# Side-chain changes in a two-helix minibinder against NusB

The binder covered a largely helical surface of NusB, a transcription antitermination protein from Gammaproteobacteria. Aromatic and aliphatic side chains lay at the middle of this patch, with charged residues and short loops around them. All structures and binding outcomes described here were computed, and none was measured.

Target sequence: MCMSHDDKQTAATGSPAVKPGKKRAVVQQANIARARARRFAMQAVYQHLLTGDEFAVIAPQVKAREADKDFDVFFFDDILAGISEFKDNFNTQIAPFVSRPLAQLDIVEHAILLVGAYELNNGSTPPKVVINEAIVIAKKFGADDSHKFINGVMDKLYQSLKGTS

Starting binder, 64 residues: QRAKLAAKIARTAKVIKRFLEYEKEESKGGGGSDDKETREDRKEFIKFLIELFKKLIKKMRKEQ

Predicted complex (target, then binder):
């Protein structure tokens, strides 16, 4: 039995609800913090490739240097741990799509590809986002044509990984 | 090892020169449409590259 609706006056204060705009701002901050983590991971991989330093030495140095930045430290650590463990596998996946031996590849480009290979293998980030973020880094830190090269290699790598699943 | 180290030094020098040219062009052109975050990111990266370059040069000298 449905009763007439009372209309109007609710008492006093209700509990506040989470506002939709607040949820979007949190997501945007998380995306910015992850983008920074990718950039710093690329720099750490660059140092590793150049110097042979272990990530156990490099990662604390990066965290101390970038302590004033809001970046996703857990994502940064995950990227470096994945590359530390699976670098040879990632290089094997990348090599068919690079026309030169990897030892002759530009080190900025190689570092970008290793971060991208980790993310494409991990699968927690949509592949389009992974590739776009790699291109953004290549535009900032690569040569004039690096972003085109990164786009081509990352596309082929992604298609290759899809085909083996 | 020494040939690989020399190649790494040359490749790092090339990257440093590229970033110095970016800074030089920004000063001339007034840089108005540039992403401030990108400029700061490049400045931090070039400092990092210079420190790595110094480390590699020291390593090369020790191997002589």
């Amino acid at each position: 039995m449905c009763m007439s609706h009372d209309d109007k006056q609710t008492a006093a204060t209700g509990s506040p609800a989470v506002k939709p705009g607040k949820k979007r701002a949190v997501v945007q901050q998380a995306n910015i913090a992850r983008a920074r983590a990718r950039r710093f991971a690329m720099q750490a991989v660059y140092q590793h490739l150049l110097t042979g330093d272990e990530f156990a030495v490099i990662a604390p140095q990066v965290k101390a240097r970038e302590a004033d930045k809001d970046f996703d430290v857990f994502f940064f650590d995950d990227i470096l741990a994945g590359i530390s463990e699976f670098k040879d596998n990632f290089n094997t996946q990348i090599a068919p799509f690079v026309s030169r031996p990897l030892a002759q590849l530009d080190i900025v480009e190689h570092a970008i590809l290793l971060v991208g290979a980790y993310e494409l293998n991990n699968g927690s980030t949509p592949p389009k986002v992974v590739i776009n973020e790699a291109i953004v880094i290549a535009k900032k830190f690569g040569a004039d044509d690096s972003h085109k090269f990164i786009n081509g290699v990352m596309d082929k790598l992604y298609q290759s990984l899809k085909g083996t699943s | 090892q020494r040939a690989k180290l020399a190649a790494k030094i040359a490749r790092t020098a090339k990257v440093i020169k590229r970033f110095l040219e970016y800074e030089k062009e920004e000063s001339k052109g007034g840089g108005g449409s540039d992403d401030k975050e990108t400029r700061e990111d490049r400045k931090e990266f070039i400092k990092f590259l210079i420190e790595l370059f110094k480390k590699l040069i020291k390593k090369m000298r020790k191997e002589q």

The binder's first helix ran past the target's Leu50, Ile107 and Val108 to the loop at Gly142. Its second helix lay along the target's Arg39, Gln43, Tyr46, Gln47 and Leu50, and also reached Lys140 and Phe141. Each variant was made from, and compared with, the best design up to that point, called the parent sequence.

## Leucine in place of Tyr22

Bearing leucine in place of Tyr22, in its first helix, the binder was predicted to bind with about unchanged strength. The tyrosine had hydrogen-bonded to the backbone of target Gly142, whereas leucine, with no polar group, found no lasting contact. That bond appeared dispensable. The parent sequence was retained.

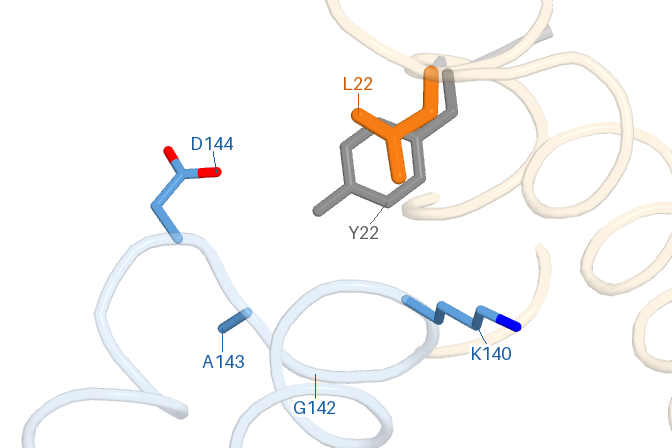
Leucine in place of binder Tyr22 near target Gly142, Ala143 and Asp144, with the old side chain gray, the new one orange and target residues blue. Dashes in these pictures mark polar contacts in a single prediction; the text counts only contacts that most of the models share.

## Methionine in place of Leu52

For the variant with methionine in place of Leu52, in the second helix, predicted affinity stayed level. Leucine had rested against target Tyr46, Gln47 and Leu50, and methionine kept Gln47 and Leu50. A flexible nonpolar chain of similar size seemed to serve equally well, and the change was not adopted.

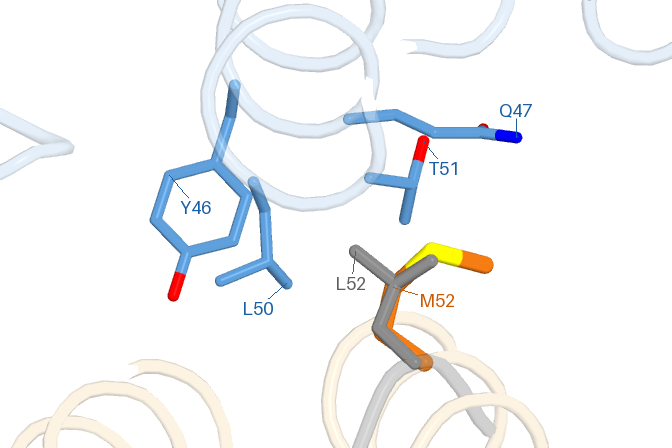
Methionine in place of binder Leu52, with target Tyr46, Gln47, Leu50 and Thr51.

## Valine in place of Phe48

The computed verdict on valine in place of Phe48 was improved binding. On the second helix, the phenyl ring had lain against target Gln43, Tyr46 and Gln47, while valine met only Arg65. Binder Asp41 also lost its salt bridge to target Lys140 and came near the like-charged Glu66. These contacts did not explain the gain, although a smaller side chain may have let the helix settle more comfortably. This variant became the parent sequence.

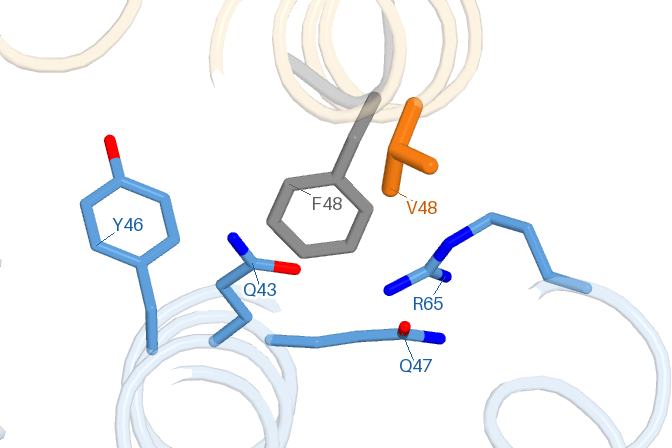
Valine in place of binder Phe48, with target Gln43, Tyr46, Gln47 and Arg65.

## Leucine in place of Asp35 and tryptophan in place of Glu37

According to the model, leucine in place of Asp35 together with tryptophan in place of Glu37 probably impaired recognition. Position 35, in the binder's loop, gained a contact with target Lys140. On the second helix, Glu37 had formed salt bridges with target Arg36 and Arg39, but tryptophan only grazed these and Ile32. Removing acidic groups beside a basic patch may have been costly, though neither change was tested alone. Both were dropped.

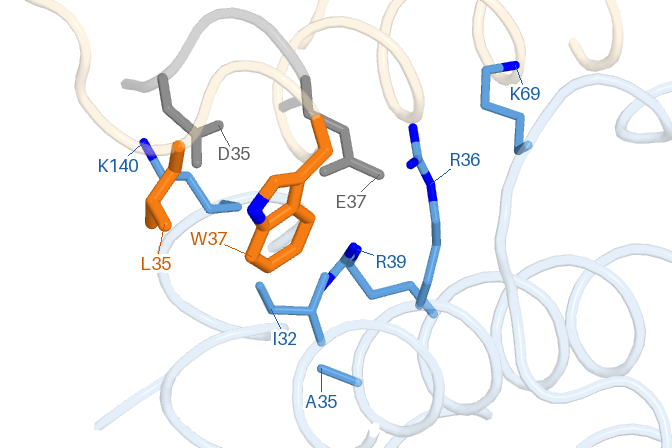
Leucine in place of binder Asp35 and tryptophan in place of Glu37, with target Ile32, Arg36, Arg39 and Lys140.

## Leucine in place of Arg11 and arginine in place of Leu49

With leucine in place of Arg11 and arginine in place of Leu49, the binder was expected to hold on about as tightly as the parent sequence. In the first helix, leucine stayed against target Ile107 but could not make the arginine's hydrogen bonds to the backbone of Ala103 and Leu105. In the second, the new arginine kept contact with target Tyr46 and added a hydrogen bond to it, while binder Thr12 lost its own. Gains and losses may have cancelled, and neither change was kept.

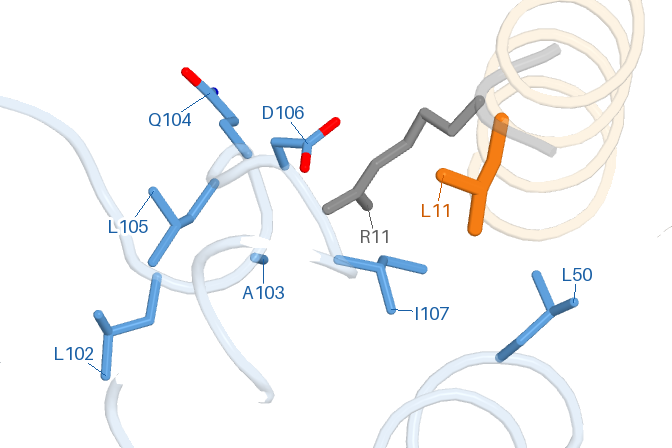
Leucine in place of binder Arg11, with target Ala103, Leu105 and Ile107.

## Methionine in place of Arg18 and alanine in place of Val48

Carrying methionine in place of Arg18 and alanine in place of Val48, the binder was predicted to bind far less strongly. From the first helix, Arg18 had made a salt bridge with target Asp106, hydrogen-bonded to the backbone of Phe141 and Gly142, and lain against Gly142 and Ala143. Binder Val48 had touched target Arg65. The variant could not be placed reliably on the target, so its contacts were unknown and the loss could not be divided between the changes. It was discarded.

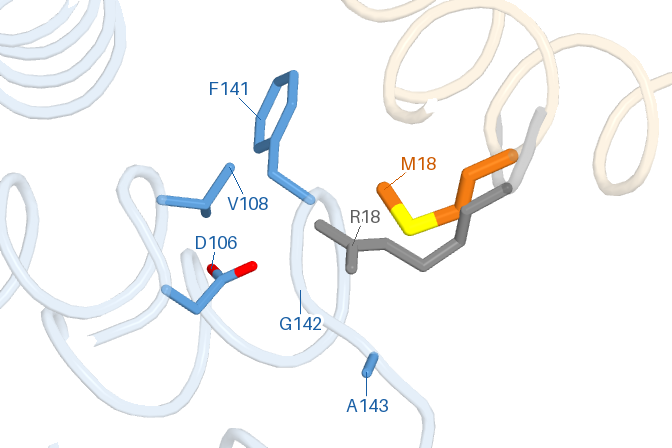
Methionine in place of binder Arg18, with target Asp106, Phe141, Gly142 and Ala143.

## Leucine in place of Phe45

With leucine in place of Phe45, in the second helix, predicted affinity fell. Leucine kept the ring's contacts with target Gln43 and Tyr46 and also reached Phe141. Elsewhere, however, binder Thr12 lost its hydrogen bond to target Tyr46, and both Thr12 and Leu56 left target Leu50. The broad aromatic ring may have seated the helices better than a branched chain could. Phe45 stayed.

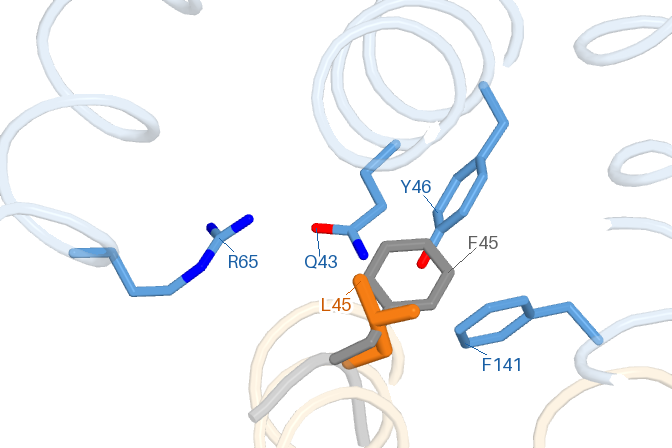
Leucine in place of binder Phe45, with target Gln43, Tyr46 and Phe141.

## Tyrosine in place of Glu37 and phenylalanine in place of Leu52

For tyrosine in place of Glu37 combined with phenylalanine in place of Leu52, the computed verdict was much worse binding. No dependable binding position emerged. These second-helix changes removed the charge that had paired with target Arg36 and Arg39 and put a rigid ring where leucine had met target Gln47 and Leu50. Lost attraction, crowding or both could have been responsible. The parent sequence stood.

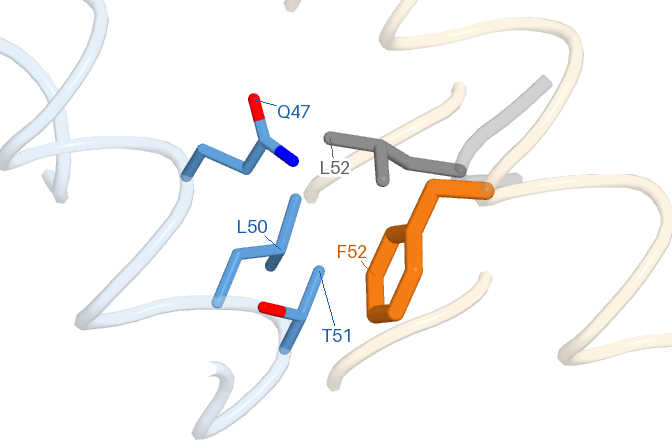
Phenylalanine in place of binder Leu52, with target Gln47, Leu50 and Thr51.

## Valine in place of Arg18 and asparagine in place of Tyr22

In the model, valine in place of Arg18 with asparagine in place of Tyr22 probably weakened recognition. Both original first-helix residues had hydrogen-bonded to the backbone of target Gly142, and the variant's placement was too uncertain to read. The earlier tolerance of leucine at binder position 22 made the arginine the likelier cause, without establishing it. Neither change was carried forward.

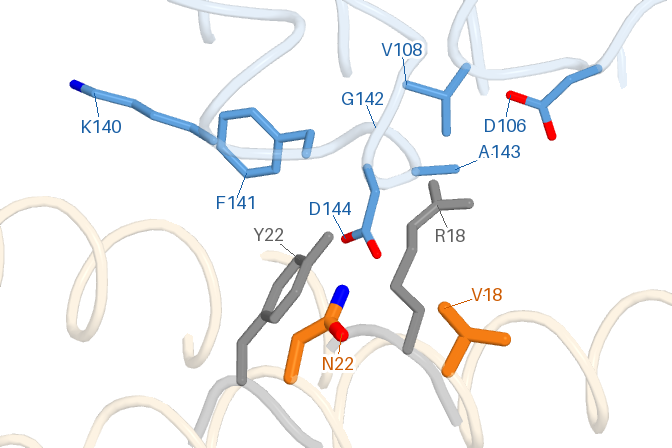
Valine in place of binder Arg18 and asparagine in place of Tyr22, with target Asp106, Phe141, Gly142 and Asp144.

## Tyrosine in place of Arg42

After tyrosine was put in place of Arg42, in the second helix, the binder was predicted to hold on more loosely than the parent sequence. Like arginine, tyrosine hydrogen-bonded to the backbone of target Lys140 and touched Phe141, and it also leaned against Lys140. The contacts therefore offered no clear reason for the decline. Arginine was retained.

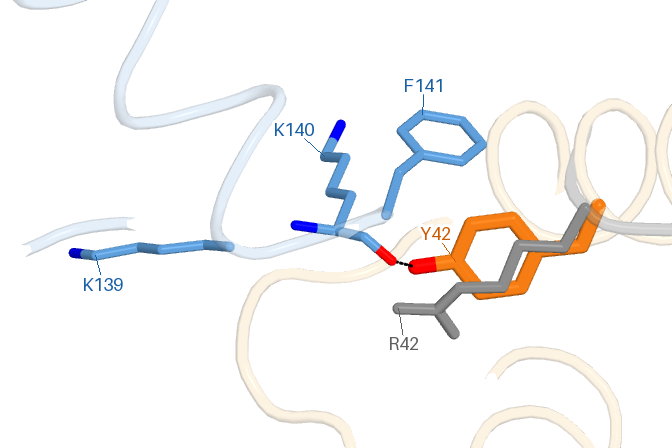
Tyrosine in place of binder Arg42, with target Lys139, Lys140 and Phe141.

## Glutamine in place of Glu44

Bearing glutamine in place of Glu44, the binder had much the same predicted strength. This second-helix glutamate had only brushed target Glu66, and glutamine lay against Arg65 instead. Neutralizing an acid near another acid can relieve repulsion, but the contact here may have been too faint to matter. The change was not kept.

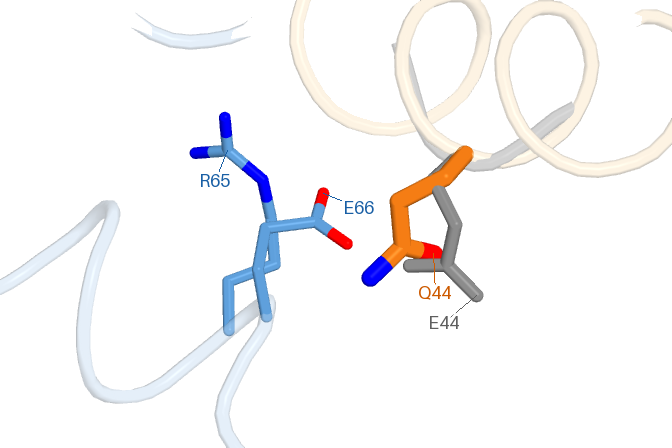
Glutamine in place of binder Glu44, with target Arg65 and Glu66.

## Asparagine in place of Arg18

For the variant with asparagine in place of Arg18, predicted affinity fell sharply, and the model found no trustworthy arrangement of the complex. Here the first-helix arginine was the only residue changed. Asparagine can donate hydrogen bonds, but it is short and neutral, so it probably could not link target Asp106 to the backbone of Phe141 and Gly142. Arg18 stayed.

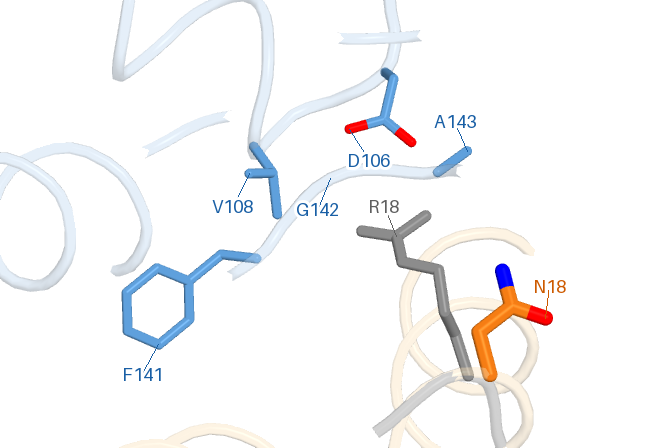
Asparagine in place of binder Arg18, overlaid on the parent's pose, with target Asp106, Phe141, Gly142 and Ala143.

## Tyrosine in place of Arg18

The modelled verdict on tyrosine in place of Arg18 was worsened binding. Tyrosine still lay against target Gly142 and Ala143 and hydrogen-bonded to the Gly142 backbone. It lacked the salt bridge to Asp106 and the bond to Phe141, and binder Thr12 lost its bond to target Tyr46. Reach alone seemed to recover only part of what arginine supplied, and the variant was set aside.

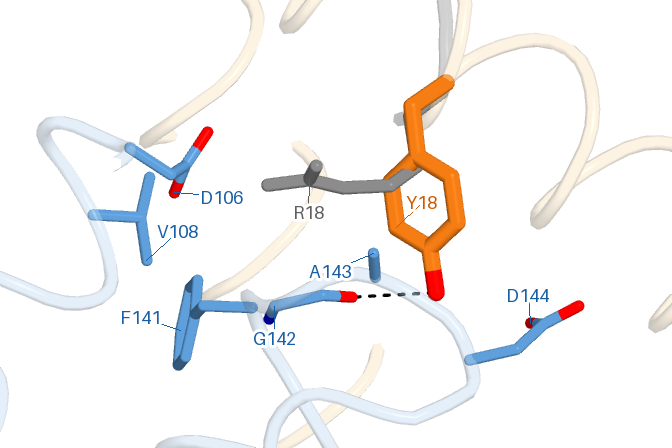
Tyrosine in place of binder Arg18, with target Asp106, Phe141, Gly142 and Ala143.

## Asparagine in place of Thr12

According to the model, asparagine in place of Thr12 probably enhanced recognition greatly. Both residues, on the first helix, hydrogen-bonded to target Tyr46 and touched Leu50, so the direct contacts did not account for the gain. The longer amide may have made that bond with better geometry, letting the binder shift. Binder Val15 now reached target Tyr46, and binder Asp41 regained its salt bridge with target Lys140 and moved away from Glu66, although binder Glu37 lost its salt bridges. This variant became the parent sequence.

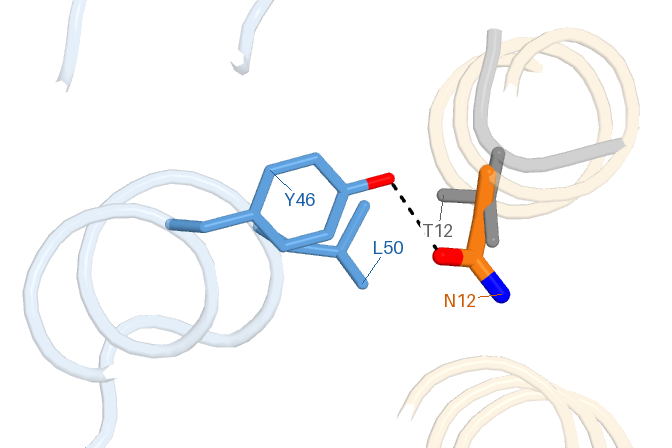
Asparagine in place of binder Thr12, with target Tyr46 and Leu50.

## Serine in place of Phe45

With serine in place of Phe45, the binder was expected to hold on far more loosely than the parent sequence. The ring had sat among target Gln43, Tyr46 and Phe141. Serine hydrogen-bonded to Arg39 and Gln43 and still touched Phe141, but it gave up Tyr46, as did binder Val15. Together with the leucine variant, this suggested a need for nonpolar bulk that new hydrogen bonds could not meet. The change was dropped.

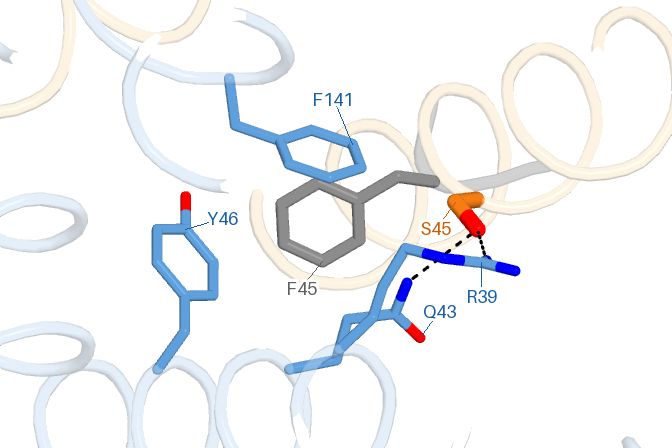
Serine in place of binder Phe45, with target Arg39, Gln43, Tyr46 and Phe141.

## Valine in place of Leu56

Carrying valine in place of Leu56, late in its second helix, the binder was predicted to bind much less strongly. Both side chains touched target Leu50, so the contacts left the loss unexplained. Valine is shorter and less favorable in helices, and either property might have loosened this end of the interface. Leucine was retained.

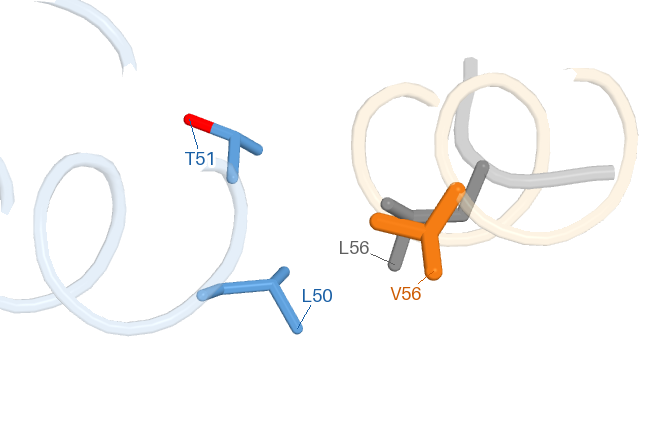
Valine in place of binder Leu56, with target Leu50 and Thr51.

## Glutamine in place of Asp41 and arginine in place of Lys59

For the variant with glutamine in place of Asp41 and arginine in place of Lys59, both in the second helix, predicted affinity rose. Glutamine gave up the aspartate's salt bridges with target Arg39 and Lys140, but lay against both and Phe141 and hydrogen-bonded to Lys140. Lysine had scarcely reached target Thr51, whereas arginine hydrogen-bonded to its backbone and formed a salt bridge with Asp53. Binder Tyr22 also gained a bond to the backbone of target Asp144. Neither change could be credited alone, and both entered the parent sequence.

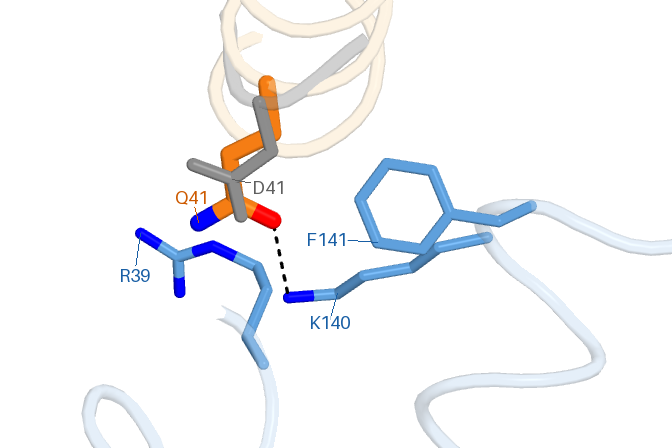
Glutamine in place of binder Asp41, with target Arg39, Lys140 and Phe141.

## Arginine in place of Val15

The computed verdict on arginine in place of Val15 was much worse binding. On the first helix, valine had nestled against target Tyr46 and Val108. Arginine kept Val108, lost Tyr46, and took over the salt bridge to Asp106 and the bond to the Phe141 backbone. Binder Arg18 lost both interactions and paired with target Asp144 instead. The arginines appeared to compete for one site, and the change was not adopted.

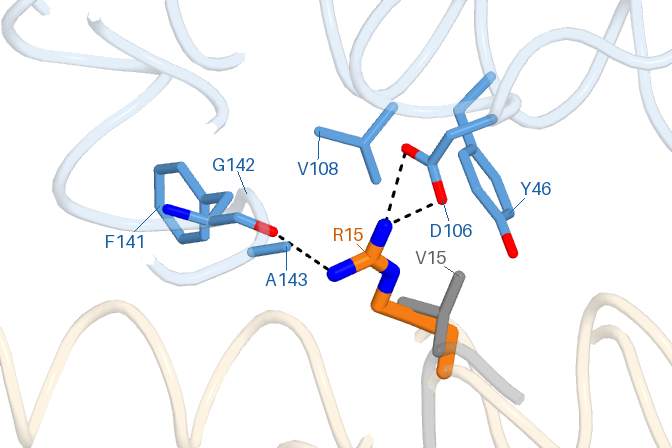
Arginine in place of binder Val15, with target Tyr46, Asp106, Val108 and Phe141.

## The resulting design and what the predictions favored

The best design overall carried asparagine in place of Thr12, glutamine in place of Asp41, valine in place of Phe48 and arginine in place of Lys59. It was predicted to bind far better than the starting design, with a confidently modelled interface.

Final binder: QRAKLAAKIARNAKVIKRFLEYEKEESKGGGGSDDKETREQRKEFIKVLIELFKKLIKRMRKEQ

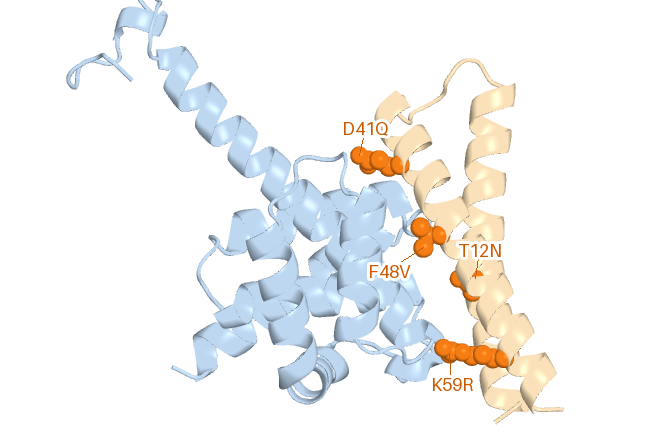
The final complex, with the target pale blue, the binder pale orange and the side chains that differ from the start shown as orange spheres.

Against the target's Tyr46, Leu50, Val108 and Phe141, the predictions favored well-fitted nonpolar side chains on the binder: valine at 15, phenylalanine at 45, leucine or methionine at 52 and leucine at 56. Valine was preferred to phenylalanine at 48, so more bulk was not always better. The favored polar anchors were binder Asn12, bonded to target Tyr46, and binder Arg18, linking target Asp106 to the backbone of Phe141 and Gly142. Toward the edges, the predictions supported binder Arg42 and, as a pair, Gln41 near target Lys140 and Arg59 near target Asp53. Binder positions 22 and 44 each tolerated the substitution tried there alone.

The predictions argued against replacing binder Arg18, placing a competing arginine at 15, shrinking the side chain at 45 or 56, or putting tyrosine at 42. Aromatic residues at 37 also fared poorly, although they were seen only alongside other changes.